# A nanobody against a Vibrio DUF6795 protein

The surface covered by this nanobody is made mostly of β-strands, with loops at its edges, and it mixes aromatic and aliphatic side chains with polar and charged ones. It belongs to a DUF6795 domain-containing protein from Vibrio. All structures and binding effects described here were computed, and none was measured.

Target sequence, possibly a single domain: MNKEDFYEYTPHISGKIFNHKNPIANQEIVFGINSEKVNKEIICKTDNNGSFSFNSIFVERDKETEVIFSEKRVSLYIITEYEGKRAILWNSTLSGFEVTDFERNNLGSLRCDLDSPITSFSFRNENANSAPIYVYSQCSLFGYFESEAIGE

Starting nanobody (VHH): QVQLQESGGGLVQAGGSLRLSCAASGQTSRLFAMGWFRQAPGKEREFVALINLVDGSTYYADSVQGRFTISRDNAETTVYLQMNSLKPEDTAVYYCAASFSLFALSPDEYDYWGQGTQVTVSS

Co-folded model of the target and the binder:
Amino acid sequence: MNKEDFYEYTPHISGKIFNHKNPIANQEIVFGINSEKVNKEIICKTDNNGSFSFNSIFVERDKETEVIFSEKRVSLYIITEYEGKRAILWNSTLSGFEVTDFERNNLGSLRCDLDSPITSFSFRNENANSAPIYVYSQCSLFGYFESEAIGE
Amino acid sequence: QVQLQESGGGLVQAGGSLRLSCAASGQTSRLFAMGWFRQAPGKEREFVALINLVDGSTYYADSVQGRFTISRDNAETTVYLQMNSLKPEDTAVYYCAASFSLFALSPDEYDYWGQGTQVTVSS
């Protein structure tokens, strides 16, 4: 298949996890995608610096249905199990066909303190008439207009 | 795939109680929320309650706050809805739903649905 028949479904992901100031090495990180087109999990381990990464995922373009293509729901999660608790590095439900700027910028540079509370981050939708896009994370994100720690 | 199975519905008099159960099976380890919706004849599905499967926090529709309690089984992905002080207005088909999103109040935000269980509250 030609590369022109594919588009970037999820961006390159990279980040670092730590507890306070200490990198968390050799920690299993799970990246999950749930949508109509893609349902998979990818696992990696952090290195000695607590760093992790996942390659971009590309999806075959369906030129025949793009005209009638309804808004797609894509759930993403990046998680780890740390000290008996599930830590949330990223959880979002997005619609649309293309990786947005806030996705690319944040997912490419996650910095996550696993002692931080889960926070809801509100990003402006590129379509001014649409509701904000919410991302839930224990990482330091940027480019949001509002955030709120959730749960205790 | 995830399958949801409701149970515990039935006929009860006003002021009474029922406990609904929803057992999730299949690939349940990545579910972030489970909740209950209900649908009365001729009406749209409405949110009742949700529980966050990560930290156990709960959220309720105003119409059931203080009367209904959502909870979960620690050992399995089973969620319960304890319904106390039932009113005729609570009569509906109750649906269990599950989501890959931590906080979901709209039916559109739920990925899996059960078949529903009838709750009928008589005067």

Residues are numbered sequentially along each chain, without an antibody numbering scheme. A script chose the mutations, all in the binder. Each mutant was made from and compared with the best design at the time, called the parent.

## CDR1 at Glu41 and CDR3 at Tyr136

The model suggested that Arg30Phe greatly hindered recognition of the target. In the parent, this CDR1 arginine lay against the target's Glu41, Tyr77 and Ile79 and formed a salt bridge with Glu41, despite sitting near the target's like-charged Arg86. The mutant could not be placed with confidence. A phenyl ring offers a carboxylate no polar partner, which may have mattered.

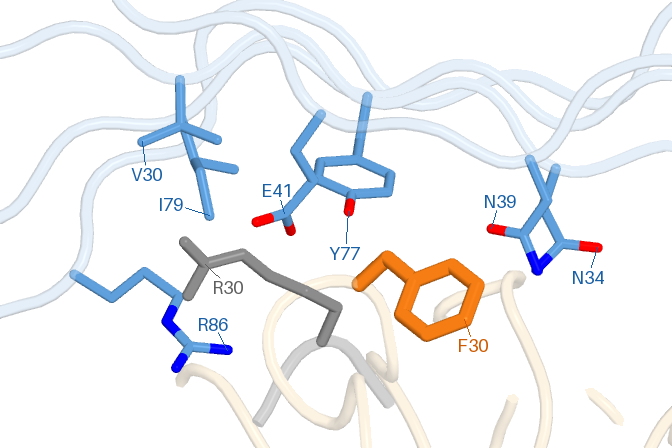
Arg30Phe near target Glu41, Tyr77, Ile79 and Arg86, with the old side chain gray, the new one orange and target residues blue. Only one of the repeated predictions is pictured each time, with dashes for its possible hydrogen bonds; the discussion ignores those that don't recur across predictions.

Phe103Leu, in CDR3, matched the parent in predicted affinity. The phenylalanine had only grazed the target's Tyr136, whereas leucine packed against it and added a backbone hydrogen bond. The closer contact brought no clear gain, and the parent was kept.

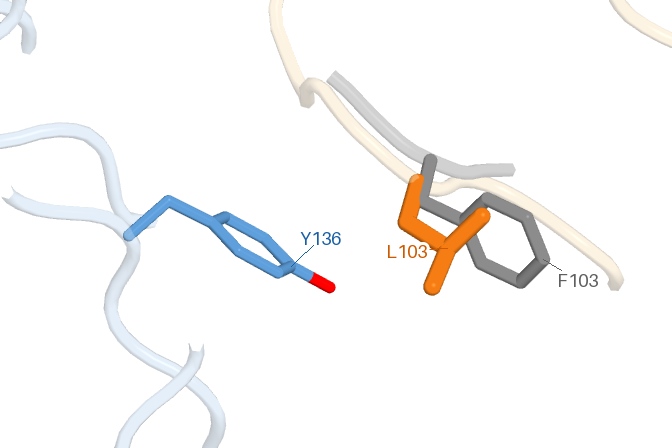
Phe103Leu beside target Tyr136.

For the CDR3 double mutant Ser101Thr/Tyr110Phe, modelled affinity held steady. Ser101 had made only marginal contacts, while threonine hydrogen-bonded to the target's Thr93 and rested on Tyr136. Binder Leu102 also reached target Ile118. Position 110 skimmed the target's Arg73 with or without its hydroxyl. Neither mutation was carried forward.

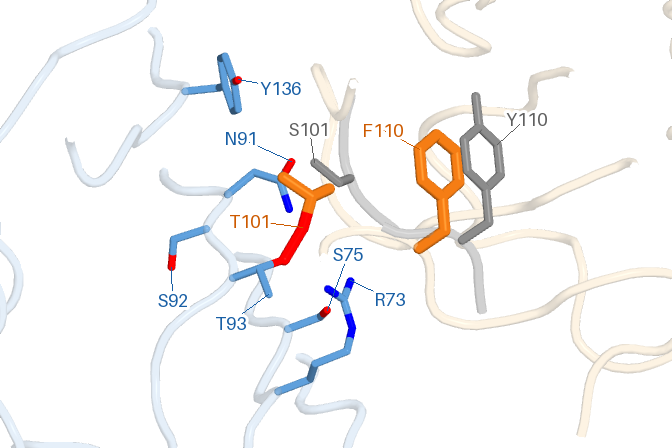
Ser101Thr and Tyr110Phe with target Arg73, Asn91, Thr93 and Tyr136.

Arg30Ser left predicted affinity below the parent's. Serine has neither the charge for the salt bridge to target Glu41 nor arginine's long stem for covering Tyr77 and Ile79. Those losses plausibly hurt in this parent, although no reliable pose emerged to confirm it.

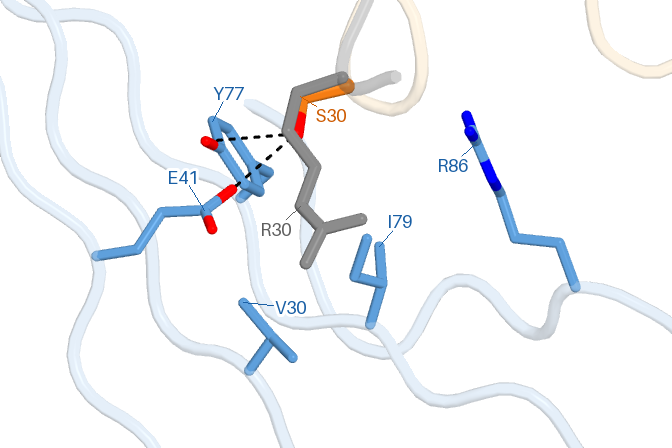
Arg30Ser near target Glu41, Tyr77 and Ile79.

Arg30Trp with Phe100Leu was predicted to lower affinity sharply. Besides removing the arginine, it altered a CDR3 residue that had packed on the target's Asn34 and Ser75 and made a backbone hydrogen bond to Asn91. The binding mode became uncertain, and this mutant alone could not apportion the loss.

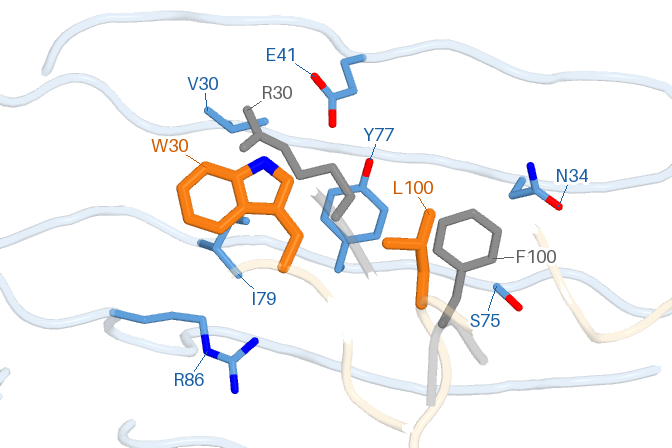
Arg30Trp and Phe100Leu with target Asn34, Glu41, Ser75 and Tyr77.

Arg30Trp by itself also hindered recognition in the model, though less severely. Again there was no trustworthy pose, and a bulky indole was presumably a poor substitute for a flexible cation beside target Glu41. The milder loss suggested that Phe100Leu had done damage of its own in the double mutant.

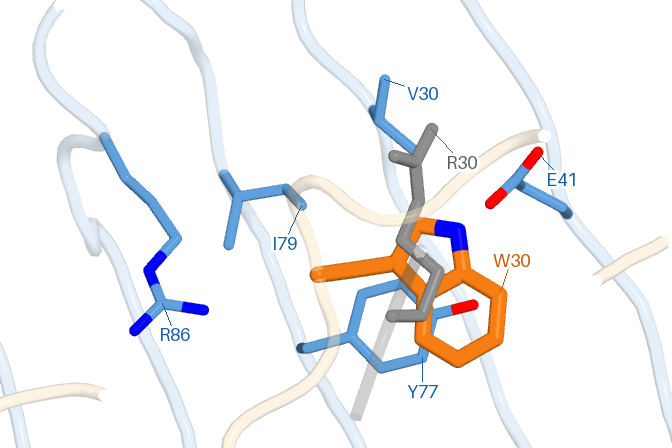
Arg30Trp near target Glu41, Tyr77 and Arg86.

## The strands around Ser75, Tyr77 and Thr93

Asp111Asn raised predicted affinity and became the new parent. This CDR3 aspartate had formed a salt bridge with the target's Arg73, and the neutral amide hydrogen-bonded to Ser75 instead. Binder Glu109 lost its backbone hydrogen bond to Arg73, and binder Val54 lost contact with target Ile88. An exposed salt bridge often contributes little, so a polar contact with the strand may have been worth more than the links to the Arg73 loop.

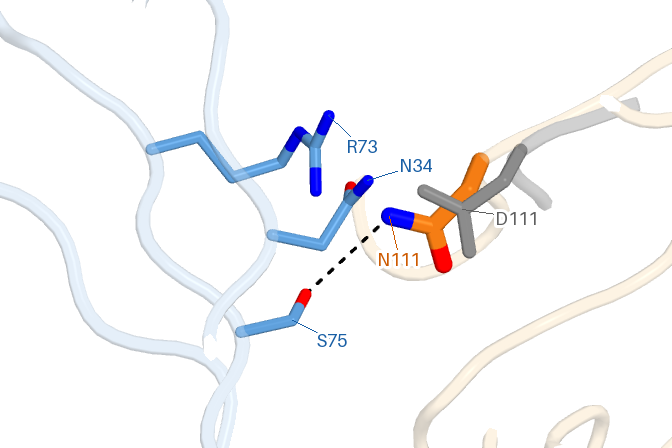
Asp111Asn with target Asn34, Arg73 and Ser75.

For Arg30Ile with Tyr112Pro, computed affinity declined. The arginine, now also touching the target's Val30, had still been paired with Glu41, while Tyr112 in CDR3 only brushed target Asn34. Isoleucine cannot bond to a carboxylate and proline restricts the backbone, so either could have been responsible. The pose was too uncertain to tell.

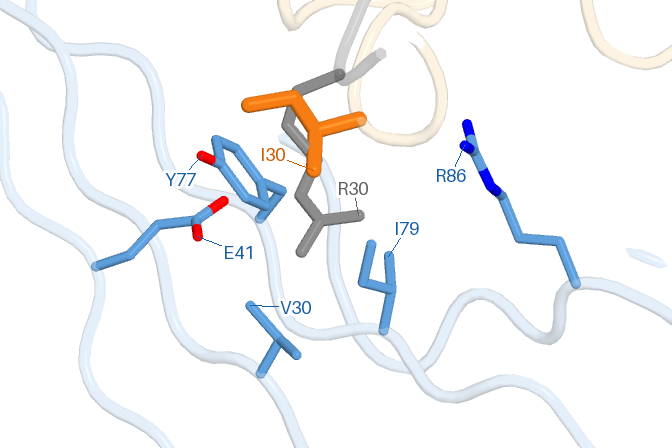
Arg30Ile near target Val30, Glu41, Tyr77 and Ile79.

Arg30Ser with Ser101Asn improved predicted affinity over the parent, and both mutations were kept. Ser30 hydrogen-bonded to target Glu41 and packed on Tyr77, without placing a positive charge near Arg86. Asn101 retained the hydrogen bond to target Thr93 that Ser101 made in this parent, and also packed against it. Binder Leu31 gained a backbone hydrogen bond to Arg86, and binder Val54 and Leu102 settled on target Ile88.

Arg30Ser alone had been unfavorable in the starting design. Its effect therefore seemed to depend on Asn101, Asn111 or both, unless Asn101 simply outweighed its cost.

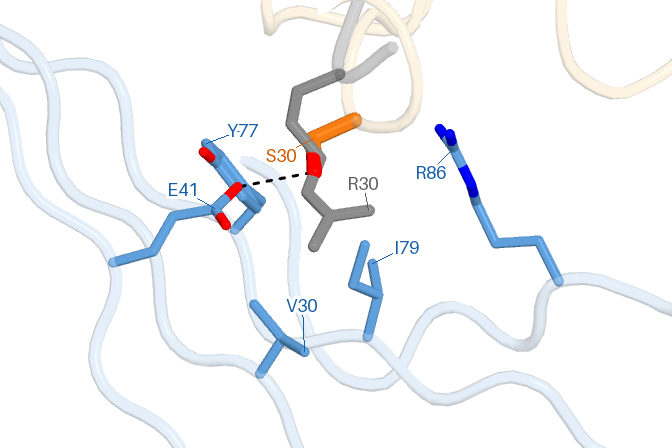
Arg30Ser with target Glu41, Tyr77 and Arg86.

## The Ile88 and Ile150 patches and the CDR3 rim

Phe32Leu with Phe103Ile was predicted to enhance affinity, and the pair passed into the parent. In CDR1, Phe32 had spanned the target's Tyr77, Ile79, Ile88 and Asn91, and leucine kept only Ile88 and Asn91. Ile103 held the contact with target Tyr136 and extended to Ile150. Binder Val54 gained packing on target Arg86, as did Leu102 on target Ile118. Smaller aliphatic side chains may have let the loops seat better, but neither mutation was tested alone.

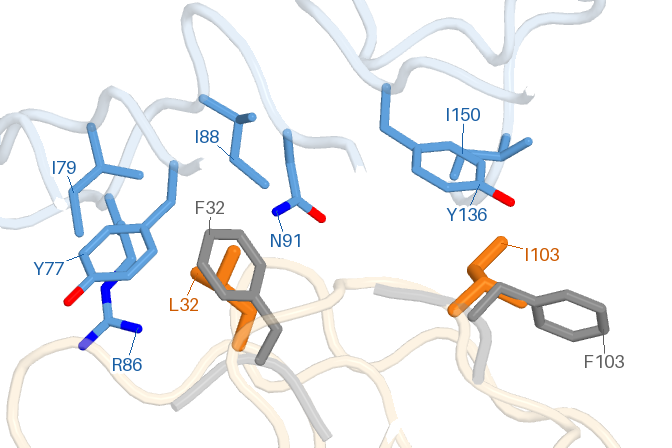
Phe32Leu and Phe103Ile with target Tyr77, Ile88, Asn91, Tyr136 and Ile150.

The model suggested that Tyr110Gln greatly enhanced recognition, and it was carried forward. Neither side chain touched the target consistently, and the only change at the interface was that binder Val54 left target Ile88. The contacts did not explain this gain. An effect on the shape of CDR3 was possible but unproven.

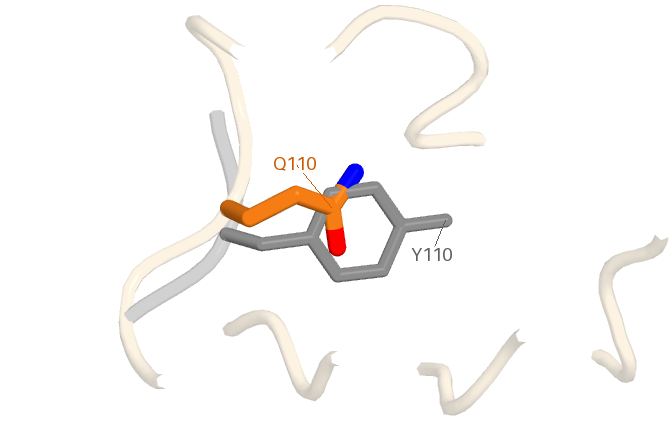
Tyr110Gln, with no target residue close enough to be drawn.

## The Glu41, Asn34 and Arg86 region

Ser30Trp decreased predicted affinity relative to the parent. The indole spread over the target's Val30, Tyr77, Ile79 and Arg86, but serine's hydrogen bond to Glu41 was gone. As with the earlier hydrophobic substitutions here, a nonpolar surface apparently could not replace a polar partner for the glutamate.

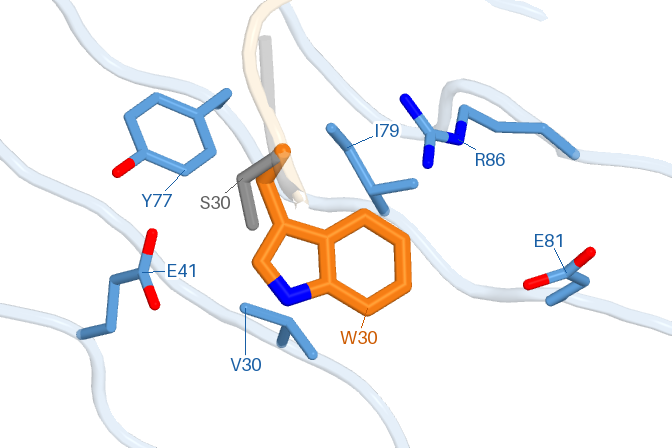
Ser30Trp with target Val30, Glu41, Tyr77, Ile79 and Arg86.

For Phe100Leu with Tyr112Leu, modelled affinity fell steeply. Phe100 had lain on the target's Asn34 and Tyr77, with its backbone bonded to Asn91, whereas Tyr112 only grazed Asn34 and Asn39. No dependable pose was found. Both mutants containing Phe100Leu had fared very poorly, which pointed to a need for the aromatic ring, although that mutation was never made alone.

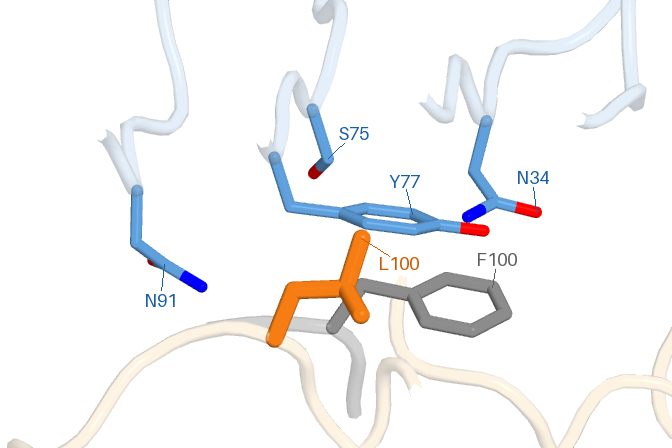
Phe100Leu with target Asn34, Ser75, Tyr77 and Asn91.

Gln27Tyr with Val54Asp left predicted affinity far below the parent's. In CDR1, Gln27 had been at the fringe of target Asn39, and tyrosine found no stable contact. In CDR2, Val54 had packed on target Arg86, but aspartate scarcely reached it and formed no salt bridge. Trading nonpolar packing for an unpaired charge was a plausible cause, though the tyrosine may have contributed.

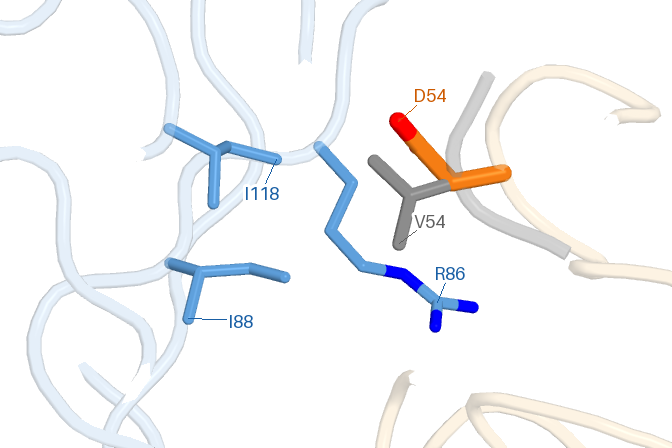
Val54Asp near target Arg86, Ile88 and Ile118.

Ser30Glu with Tyr112Trp was predicted to be strongly affinity-lowering. Glu30 packed on the target's Tyr77 and Ile79, and binder Leu32 picked up Arg86, but the hydrogen bond to target Glu41 gave way to a close approach of like charges. Trp112 stayed as peripheral to Asn34 and Asn39 as the tyrosine had been, so repulsion was the likelier explanation.

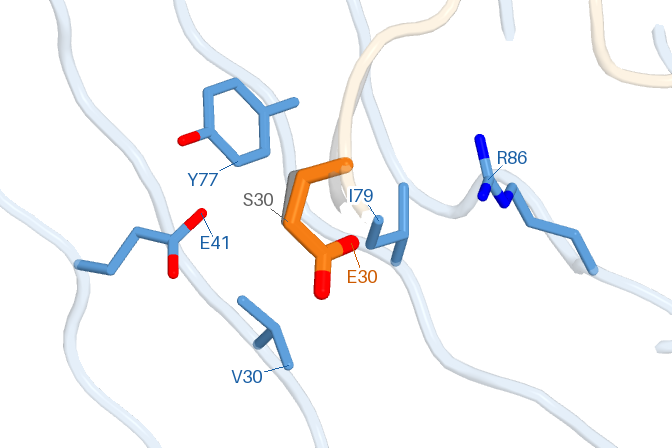
Ser30Glu with target Glu41, Tyr77 and Ile79.

The model suggested that Leu31His with Asp108Gln severely hindered recognition. The binder shifted on the target, and His31 lacked the backbone hydrogen bond that Leu31 had made to Arg86. Position 108, in CDR3, went from brushing target Arg73 to a backbone hydrogen bond with Asn34. Binder Val54 gained target Ile118 and Ile150, and Phe100 gained Ile79. However, binder Ser29 lost its bond to Arg86, and Ser30 left both Glu41 and Tyr77. The new packing apparently did not make up for detaching CDR1, and either mutation could have caused the shift.

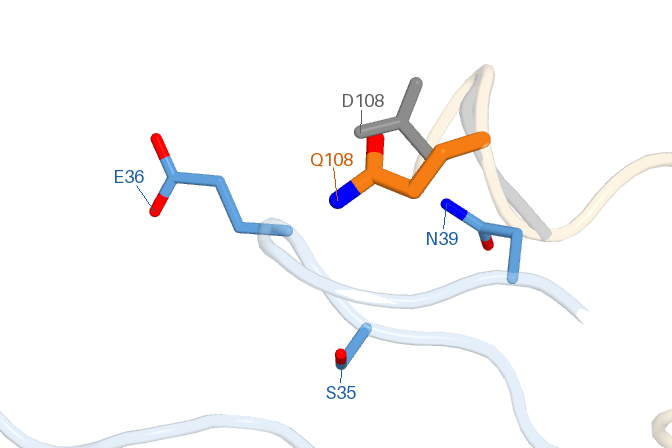
Asp108Gln near target Ser35, Glu36 and Asn39, with the old binder laid onto the new pose.

## The interface as a whole

The best design carried Arg30Ser, Phe32Leu, Ser101Asn, Phe103Ile, Tyr110Gln and Asp111Asn. Its predicted affinity was far above that of the starting nanobody, and its interface was modelled with confidence.

Its sequence: QVQLQESGGGLVQAGGSLRLSCAASGQTSSLLAMGWFRQAPGKEREFVALINLVDGSTYYADSVQGRFTISRDNAETTVYLQMNSLKPEDTAVYYCAASFNLIALSPDEQNYWGQGTQVTVSS

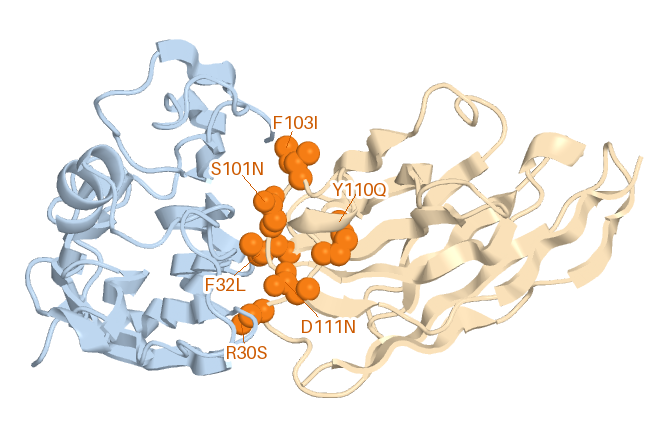
The final complex, with the target pale blue, the binder pale orange and side chains that differ from the start as orange spheres.

In CDR1, the predictions favored backbone hydrogen bonds from binder Ser29 and Leu31 to target Arg86, and a hydrogen-bond donor at position 30 facing target Glu41. Serine served there alongside Asn101 and Asn111, while arginine did better in the starting background. Binder Leu32 against target Asn91, and CDR2 Val54 against Arg86, supplied modestly sized nonpolar packing.

In CDR3, they favored an aromatic Phe100 over target Asn34 and Tyr77, with the backbones of Phe100 and Leu102 bonded to target Asn91. Aliphatic Leu102 and Ile103 covered the target's Ile118, Tyr136 and Ile150. Neutral amides suited the remaining sites: binder Asn101 at target Thr93, Asn111 at target Asn34 and Ser75, and Gln110 without steady contact.

The predictions argued against hydrophobic or acidic residues at binder position 30 and against pulling CDR1 away from the target. On evidence from double mutants only, they also disfavored leucine at 100 and aspartate at 54.